User: The target is an Rrf2 family transcriptional regulator from the Nitrospinae/Tectomicrobia group. What site does this 71-residue minibinder cover?

Target: MFTLSKRTDYGLMALAHLADQGEGEATNAKAIAAAYCIPAELLAKTMQTLARSGIVESRNGPKGGYVLSRRPESITVAEVIRAIEGPIAMAICQAGETSDCDQYQHCPIVRPMERIQRKVTGLLEGMTLLDMIGTSVGEPR

Starting binder: SPSRYTRTDRRFHVKIFGGVIDAKEDLKRQAQHELRHEHDGDKREEARILIILIDIMIADLTAQIIAVLND

Computed backbone of the complex, before any changes:
Amino acid sequence: MFTLSKRTDYGLMALAHLADQGEGEATNAKAIAAAYCIPAELLAKTMQTLARSGIVESRNGPKGGYVLSRRPESITVAEVIRAIEGPIAMAICQAGETSDCDQYQHCPIVRPMERIQRKVTGLLEGMTLLDMIGTSVGEPR
Amino acid sequence: SPSRYTRTDRRFHVKIFGGVIDAKEDLKRQAQHELRHEHDGDKREEARILIILIDIMIADLTAQIIAVLND
């Protein structure tokens, strides 16, 4: 049921790469794609999407590319997923998955599914890019 | 497939999917408590359905993690 698209996987890999670099060092999408064997066209599109969402910043010039717009500890996994996948359609009724919306409101699955979706969304909103790449400064783990 | 997942990619799947499994297991424990203590038939049915859905979703996520780790 829950899964990550390939675009989201590649986006997180690129963001982790940028987070591991020193501050102010830009890396172009082609270099990231080569380093991680990611389809270059798909990664370029994904990075443009992340830039429009404010998660990365584009830098001009021959040494241009992308940098993180914020520190890794302030970028959540939830906002990366929303940027790449669009609004998280966590409620089945909002996704329009059934043919009868009125009967859907009486379906005994709706409330259980909404509880699961709220729990997962809450978890992802608490996970940061820093959590994905490692420990912050000063932590032994 | 060696070109499908990198070491970093596998780490992301384990962290995200592992966290999602943990959250669902916590919710399952809440639903089991509700099923033991709830008198309302409709609320009991919702708790039962929630447990079934969680078990299916955890099995799917576990299978996905195993597939990633075996690649």
């Amino acid at each position: 049921m829950f899964t990550l698209s390939k675009r989201t996987d590649y986006g997180l890999m690129a963001l982790a790469h940028l987070a591991d670099q020193g501050e102010g060092e830009a890396t172009n999408a082609k270099a990231i794609a080569a380093a991680y064997c990611i389809p270059a066209e798909l990664l370029a599109k994904t990075m443009q999407t992340l830039a429009r969402s404010g998660i990365v910043e584009s830098r001009n010039g021959p040494k241009g590319g992308y940098v993180l717009s914020r520190r890794p500890e302030s970028i959540t996994v939830a906002e990366v997923i929303r940027a790449i996948e669009g609004p998280i359609a966590m409620a089945i009724c909002q996704a329009g998955e059934t043919s009868d919306c009125d009967q859907y409101q009486h379906c005994p699955i709706v409330r259980p599914m909404e509880r699961i979706q709220r729990k997962v969304t809450g978890l992802l909103e608490g996970m940061t890019l820093l959590d994905m790449i490692g420990t912050s400064v000063g932590e032994p783990r | 497939s060696p070109s499908r997942y990198t070491r970093t990619d596998r780490r992301f799947h384990v962290k995200i999917f592992g966290g999602v499994i943990d959250a669902k297991e916590d919710l399952k424990r809440q639903a089991q408590h509700e099923l033991r203590h709830e008198h309302d038939g409709d609320k009991r049915e919702e708790a039962r359905i929630l447990i079934i859905l969680i078990d299916i979703m955890i099995a799917d996520l576990t299978a996905q993690i195993i597939a990633v780790l075996n690649d």

Advisor: The site is mostly helical and largely hydrophobic, with several charged residues. Binder helix 1 runs from target M13 and M132, past F2 and L4, to K119 and R115. Helix 2 covers target P108 through I116 and reaches the target's N-terminus. All structures and binding outcomes here come from computation, not experiment.

Each round is compared with the working design, the best so far, and only swaps that improve on it carry forward.

User: What does R4L do?

Advisor: Predicted binding is about the same. Neither arginine nor leucine makes a steady contact from this helix 1 position, though neighboring binder Y5 picks up target Y36.

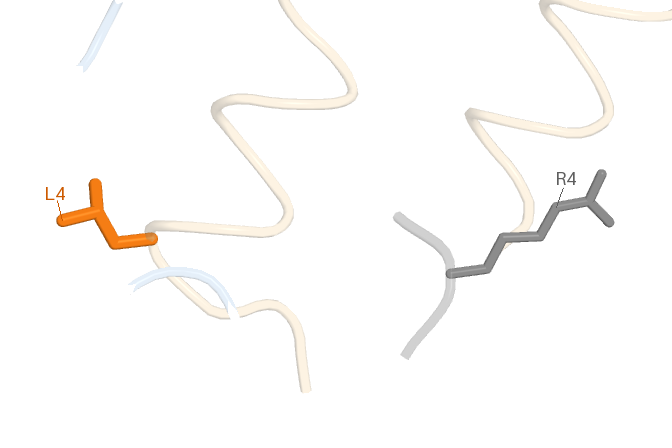
R4L, old binder overlaid on the new pose, with the old side chain gray and the new orange; target residues, otherwise blue, are too distant to draw. In every panel, a dashed line is a polar contact in that particular model; some don't hold up in repeat predictions, and the text doesn't count them.

User: And D9R/H13E?

Advisor: The pair is predicted to bind more tightly and joins the working design. On helix 1, binder R9 keeps the contact with target M13 and adds a salt bridge to target D9. Binder R4 gains target Y36, and binder Y5 gains target Y10 and M13. The bridge may outweigh placing acidic binder E13 against target D9, which histidine only grazed, but neither swap is tested alone.

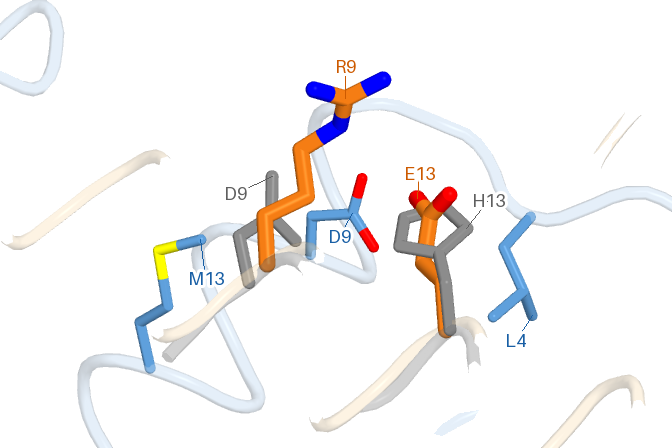
D9R/H13E with target L4, D9 and M13.

User: What about L50D?

Advisor: It is predicted to bind far more weakly. Leucine on helix 2 rests against target P112, R115 and I116; with aspartate, the binder cannot be placed reliably. Burying a charge in that greasy patch is probably too costly.

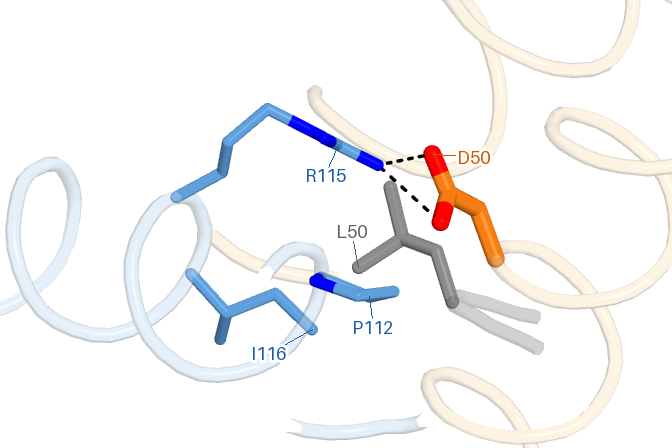
L50D with target P112, R115 and I116.

User: How does F17D/E46D fare?

Advisor: Much weaker binding is predicted. Binder D17 loses the ring's contacts with target F2 and L4. On helix 2, D46 still pairs with target R111 but no longer lies against it or P112. Both swaps remove nonpolar contact, so either could be responsible.

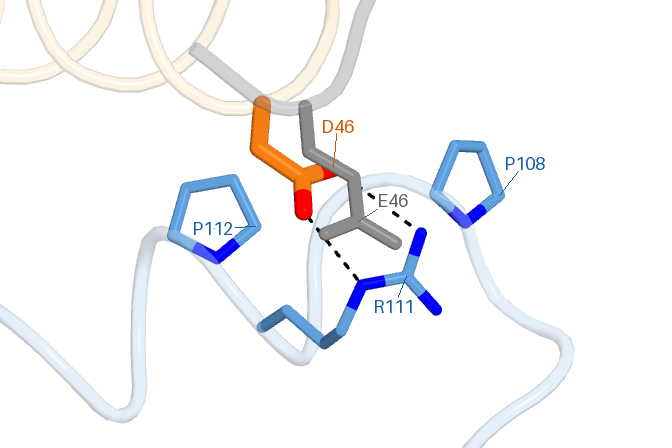
E46D with target P108, R111 and P112.

User: What happens with G19I?

Advisor: This variant is expected to bind far more weakly. Glycine on helix 1 just brushes target L123 and M127. Isoleucine presses on both, but binder V20 loses target L123 and binder L53 loses target I116. The added bulk may wedge the surfaces apart.

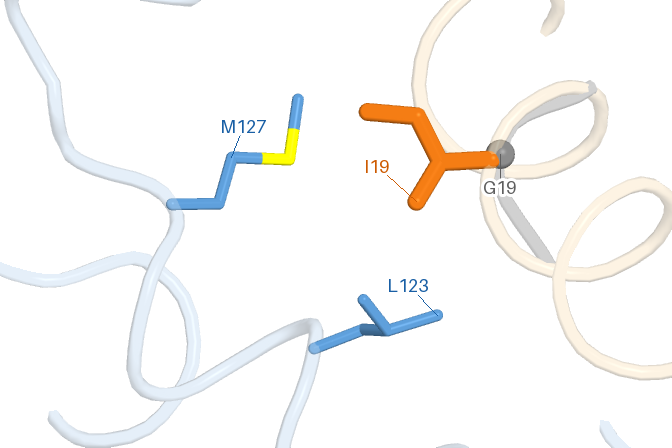
G19I with target L123 and M127.

User: And R9H/L61I?

Advisor: Predicted binding weakens. Binder H9 trades the salt bridge with target D9 for a hydrogen bond and leaves target M13, while I61 on helix 2 loses a faint contact with target F2. The missing charge pair is a plausible cause, though the swaps are not separated.

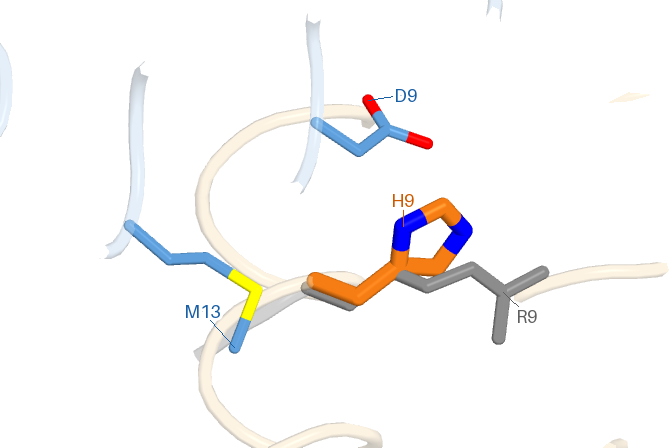
R9H with target D9 and M13.

User: What does M57Q do?

Advisor: It is predicted to bind more tightly, so the working design takes it. Methionine on helix 2 touches target M90, M113 and I116, whereas the more polar glutamine keeps only I116. The contacts do not explain the gain.

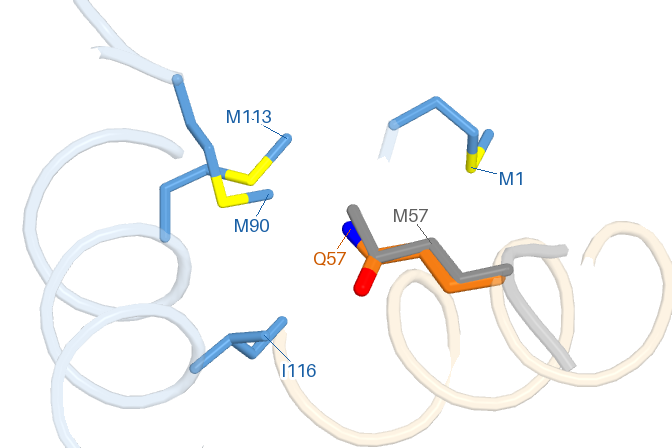
M57Q with target M1, M90, M113 and I116.

User: How about D60W?

Advisor: The design is modelled as binding more weakly. Aspartate on helix 2 touches target M1, and tryptophan spreads onto F2 and T3 as well. However, binder L61 loses target F2, and binder Q64 loses its hydrogen bonds to target T3 and the F2 backbone. The large ring seems to displace useful neighbors.

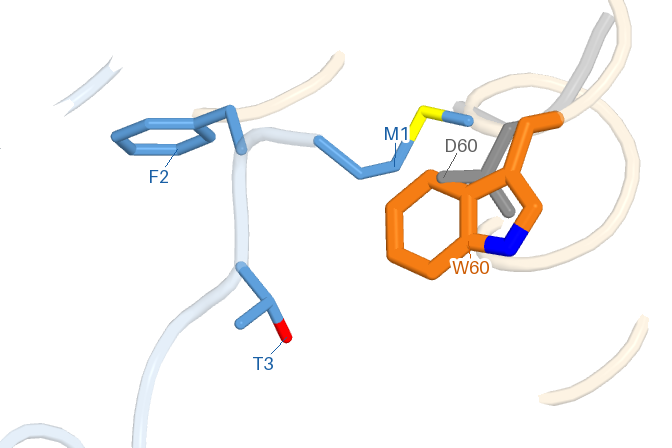
D60W with target M1, F2 and T3.

User: And L27Q?

Advisor: Predicted binding drops sharply. Leucine on helix 1 nestles among target R115, I116 and K119, and glutamine leaves no trustworthy bound arrangement. Arginine and lysine have long hydrocarbon stems, so this spot probably suits a nonpolar side chain despite its charges.

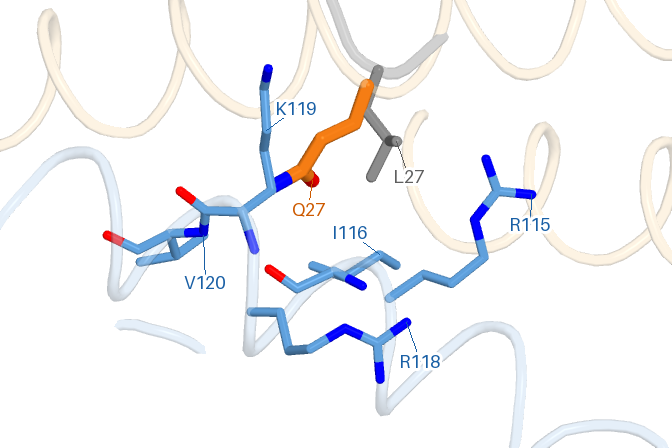
L27Q overlaid on the earlier pose, with target R115, I116, R118, K119 and V120.

User: What comes of R9I/I16V?

Advisor: Together they are predicted to bind far more weakly. Binder I9 keeps target M13 but cannot bridge to target D9. The shorter binder V16 holds target F2, L4 and M132 but misses V77, and binder Y5 and L61 lose contacts too. Lost charge pairing and a looser fit may both contribute.

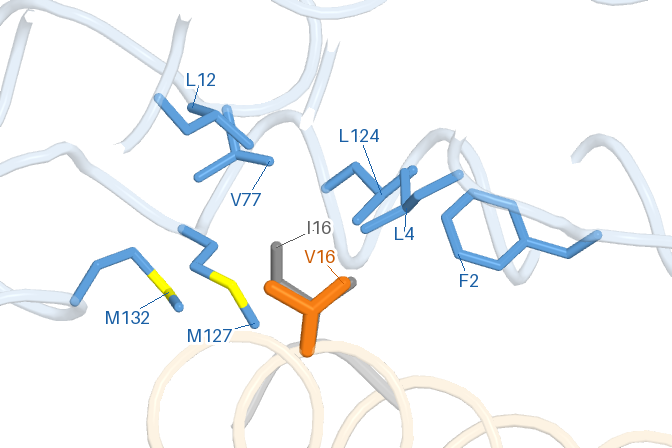
I16V with target F2, L4, V77, M132 and their neighbors.

User: What about A23Y?

Advisor: Far weaker binding is expected. Alanine on helix 1 sits against target K119 and L123, and with tyrosine no convincing complex emerges. There is probably no room for a ring.

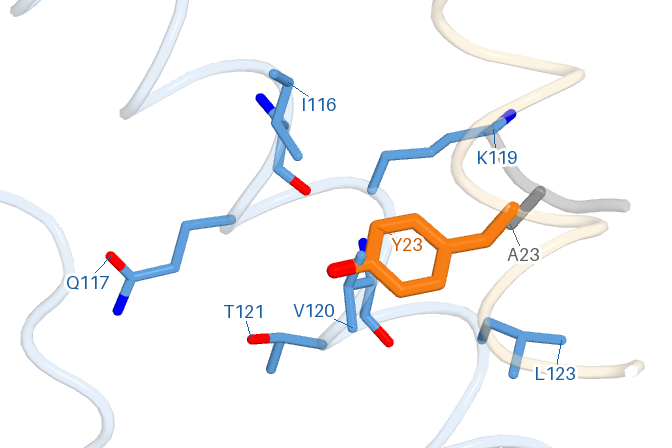
A23Y overlaid on the earlier pose, with target residues including K119, V120 and L123.

User: And F12M?

Advisor: Predicted binding hardly changes, so binder F12 stays. Methionine keeps the ring's contacts with target L12, M13 and M132 but misses A16, while binder R9 and K15 lose some packing. A flexible hydrophobic side chain appears adequate here.

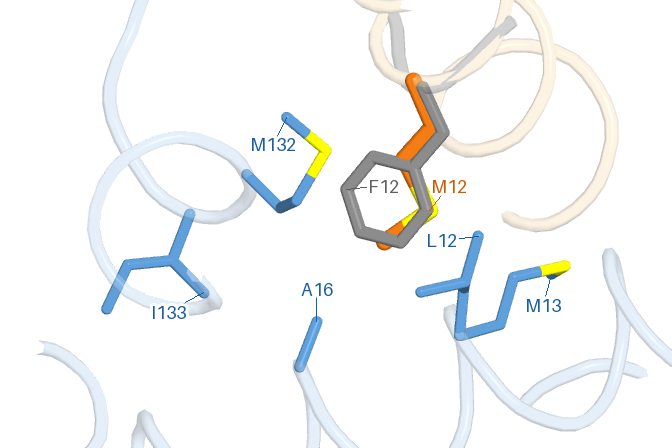
F12M with target L12, M13, A16, M132 and I133.

User: How does L27Y fare?

Advisor: It is predicted to bind more weakly. Tyrosine retains leucine's partners and adds a hydrogen bond to target R115, which also gains a bridge from binder E46. Yet binder V20 loses target F2, and binder A23 and D26 no longer lie against target K119. The ring may nudge helix 1 out of place.

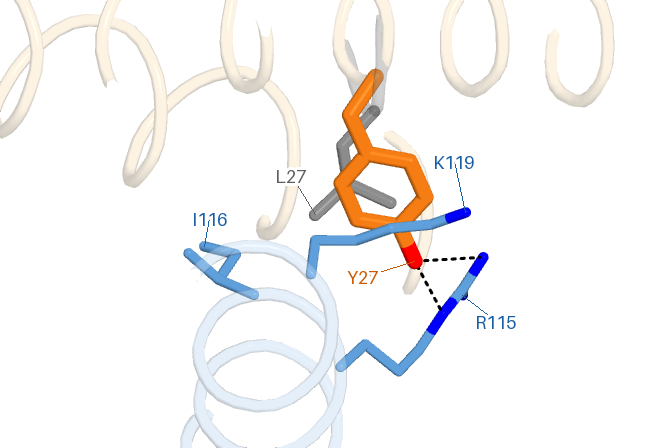
L27Y with target R115, I116 and K119.

User: What does Y5I/R11N do?

Advisor: Modelled binding is weaker. Binder position 5 exchanges target Y10 for Y36 while keeping M13, and N11 loses arginine's glancing contact with target M132 through G134. Binder R9 also loses its salt bridge, so part of the cost may be indirect, and neither swap can be singled out.

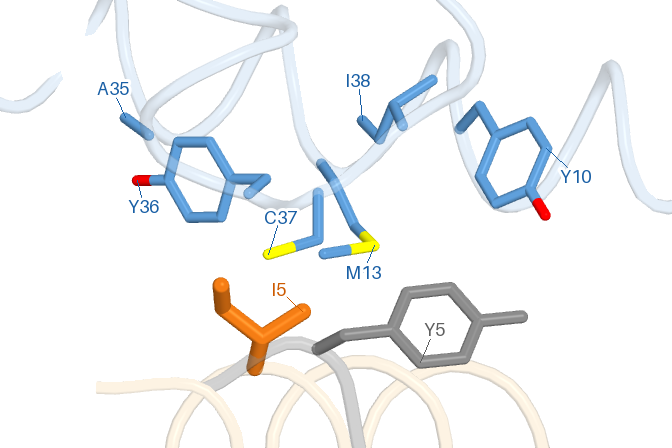
Y5I with target residues including Y10, M13 and Y36.

User: And K24L?

Advisor: Tighter binding is predicted, and the swap enters the working design. Lysine on helix 1 only skims target I116 and V120, whereas leucine settles onto V120, likely a better match for this nonpolar surface. Binder R11 gains a hydrogen bond to the target M132 backbone and binder I56 reaches target M1, though binder Q57 leaves target I116.

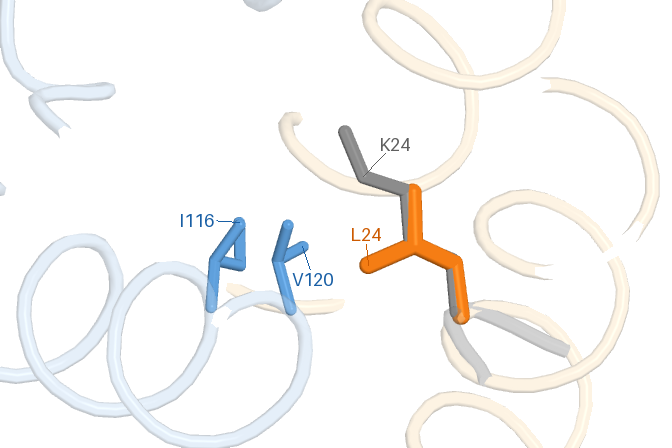
K24L with target I116 and V120.

User: What happens with L53H?

Advisor: The binding prediction stays level, and leucine remains. Both side chains lean on target M113 from helix 2, suggesting that this contact tolerates some polarity.

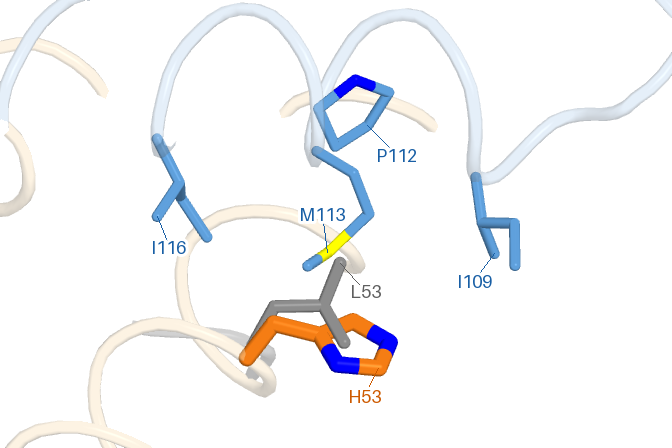
L53H with target I109, P112, M113 and I116.

User: How about I54L?

Advisor: It is expected to bind about equally well. Either isomer reaches target I116 from helix 2, so the exact branching seems unimportant, although binder I56 loses target M1.

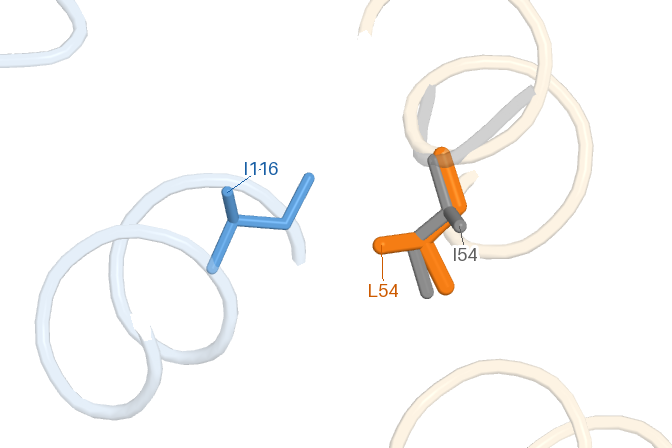
I54L with target I116.

User: And R4L/A67Q?

Advisor: There is no clear change in predicted binding. Binder L4 still lies against target Y36 without arginine's hydrogen bond, and position 67 on helix 2 has no lasting contact either way. Both positions look peripheral.

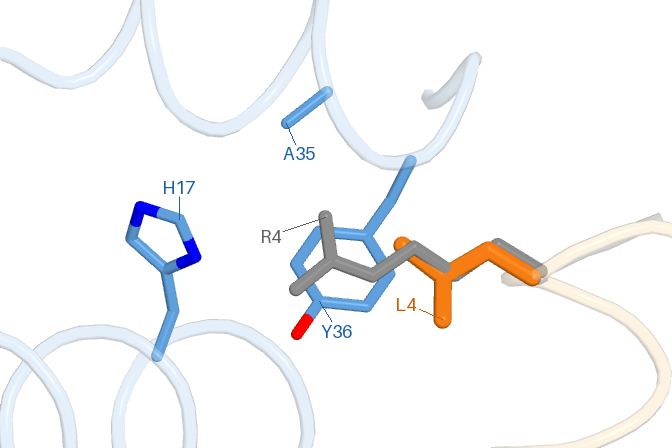
R4L with target H17, A35 and Y36.

User: What does Q57S do?

Advisor: Computed binding is much the same, so glutamine stays. Binder Q57 now touches target M1, and the shorter serine gives that up, suggesting that the contact contributes little.

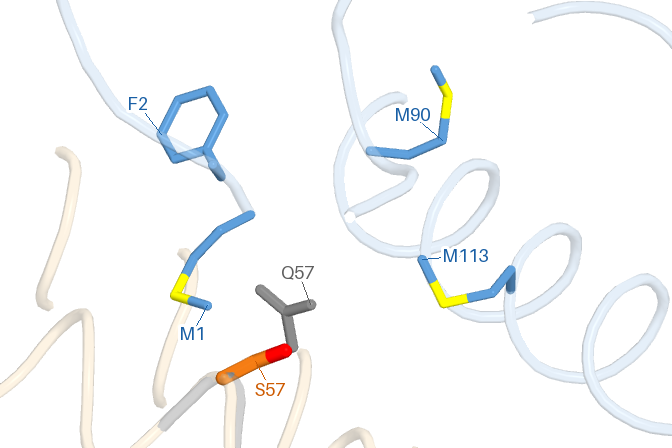
Q57S with target M1, F2, M90 and M113.

User: Which design is best overall?

Advisor: The one carrying D9R/H13E/K24L/M57Q. It has a confidently modelled interface and is predicted to bind far more tightly than the start.

Final binder: SPSRYTRTRRRFEVKIFGGVIDALEDLKRQAQHELRHEHDGDKREEARILIILIDIQIADLTAQIIAVLND

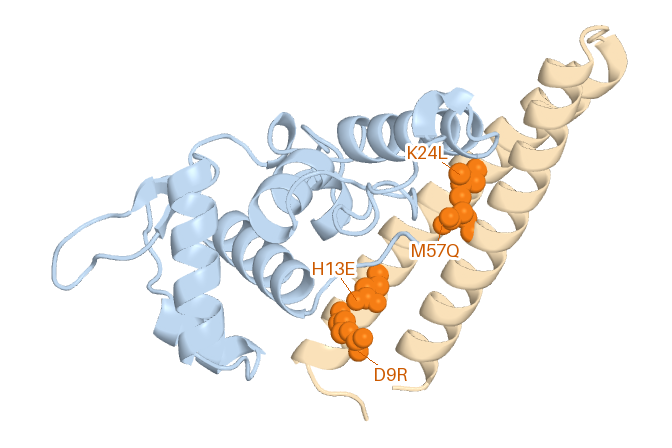
The final complex, target pale blue and binder pale orange, with side chains that differ from the start as orange spheres.

User: What does this target want from a binder?

Advisor: The predictions favor a hydrophobic center, with binder L24, L27 and L50 covering the target helix from P112 to V120. Binder F12, I16 and F17 cover a second patch around target F2, L4, M13 and M132. Methionine also serves at 12, while the evidence for 16 and 17 comes only from paired swaps.

Around these patches, the favored design pairs binder R9 with target D9, and binder D26, E34 and E46 with target K119, R115 and R111 respectively, though no round isolates those bridges. Binder position 57 does well with a neutral polar side chain, and 4, 53, 54 and 67 tolerate the swaps tried.

The predictions argue against charge at binder position 50, glutamine or tyrosine at 27, and bulk at 19 and 23, where glycine and alanine fit. They also disfavor a large ring at 60. As G19I, D60W and L27Y suggest, a side chain that adds contacts of its own can still lower predicted binding when its neighbors lose theirs.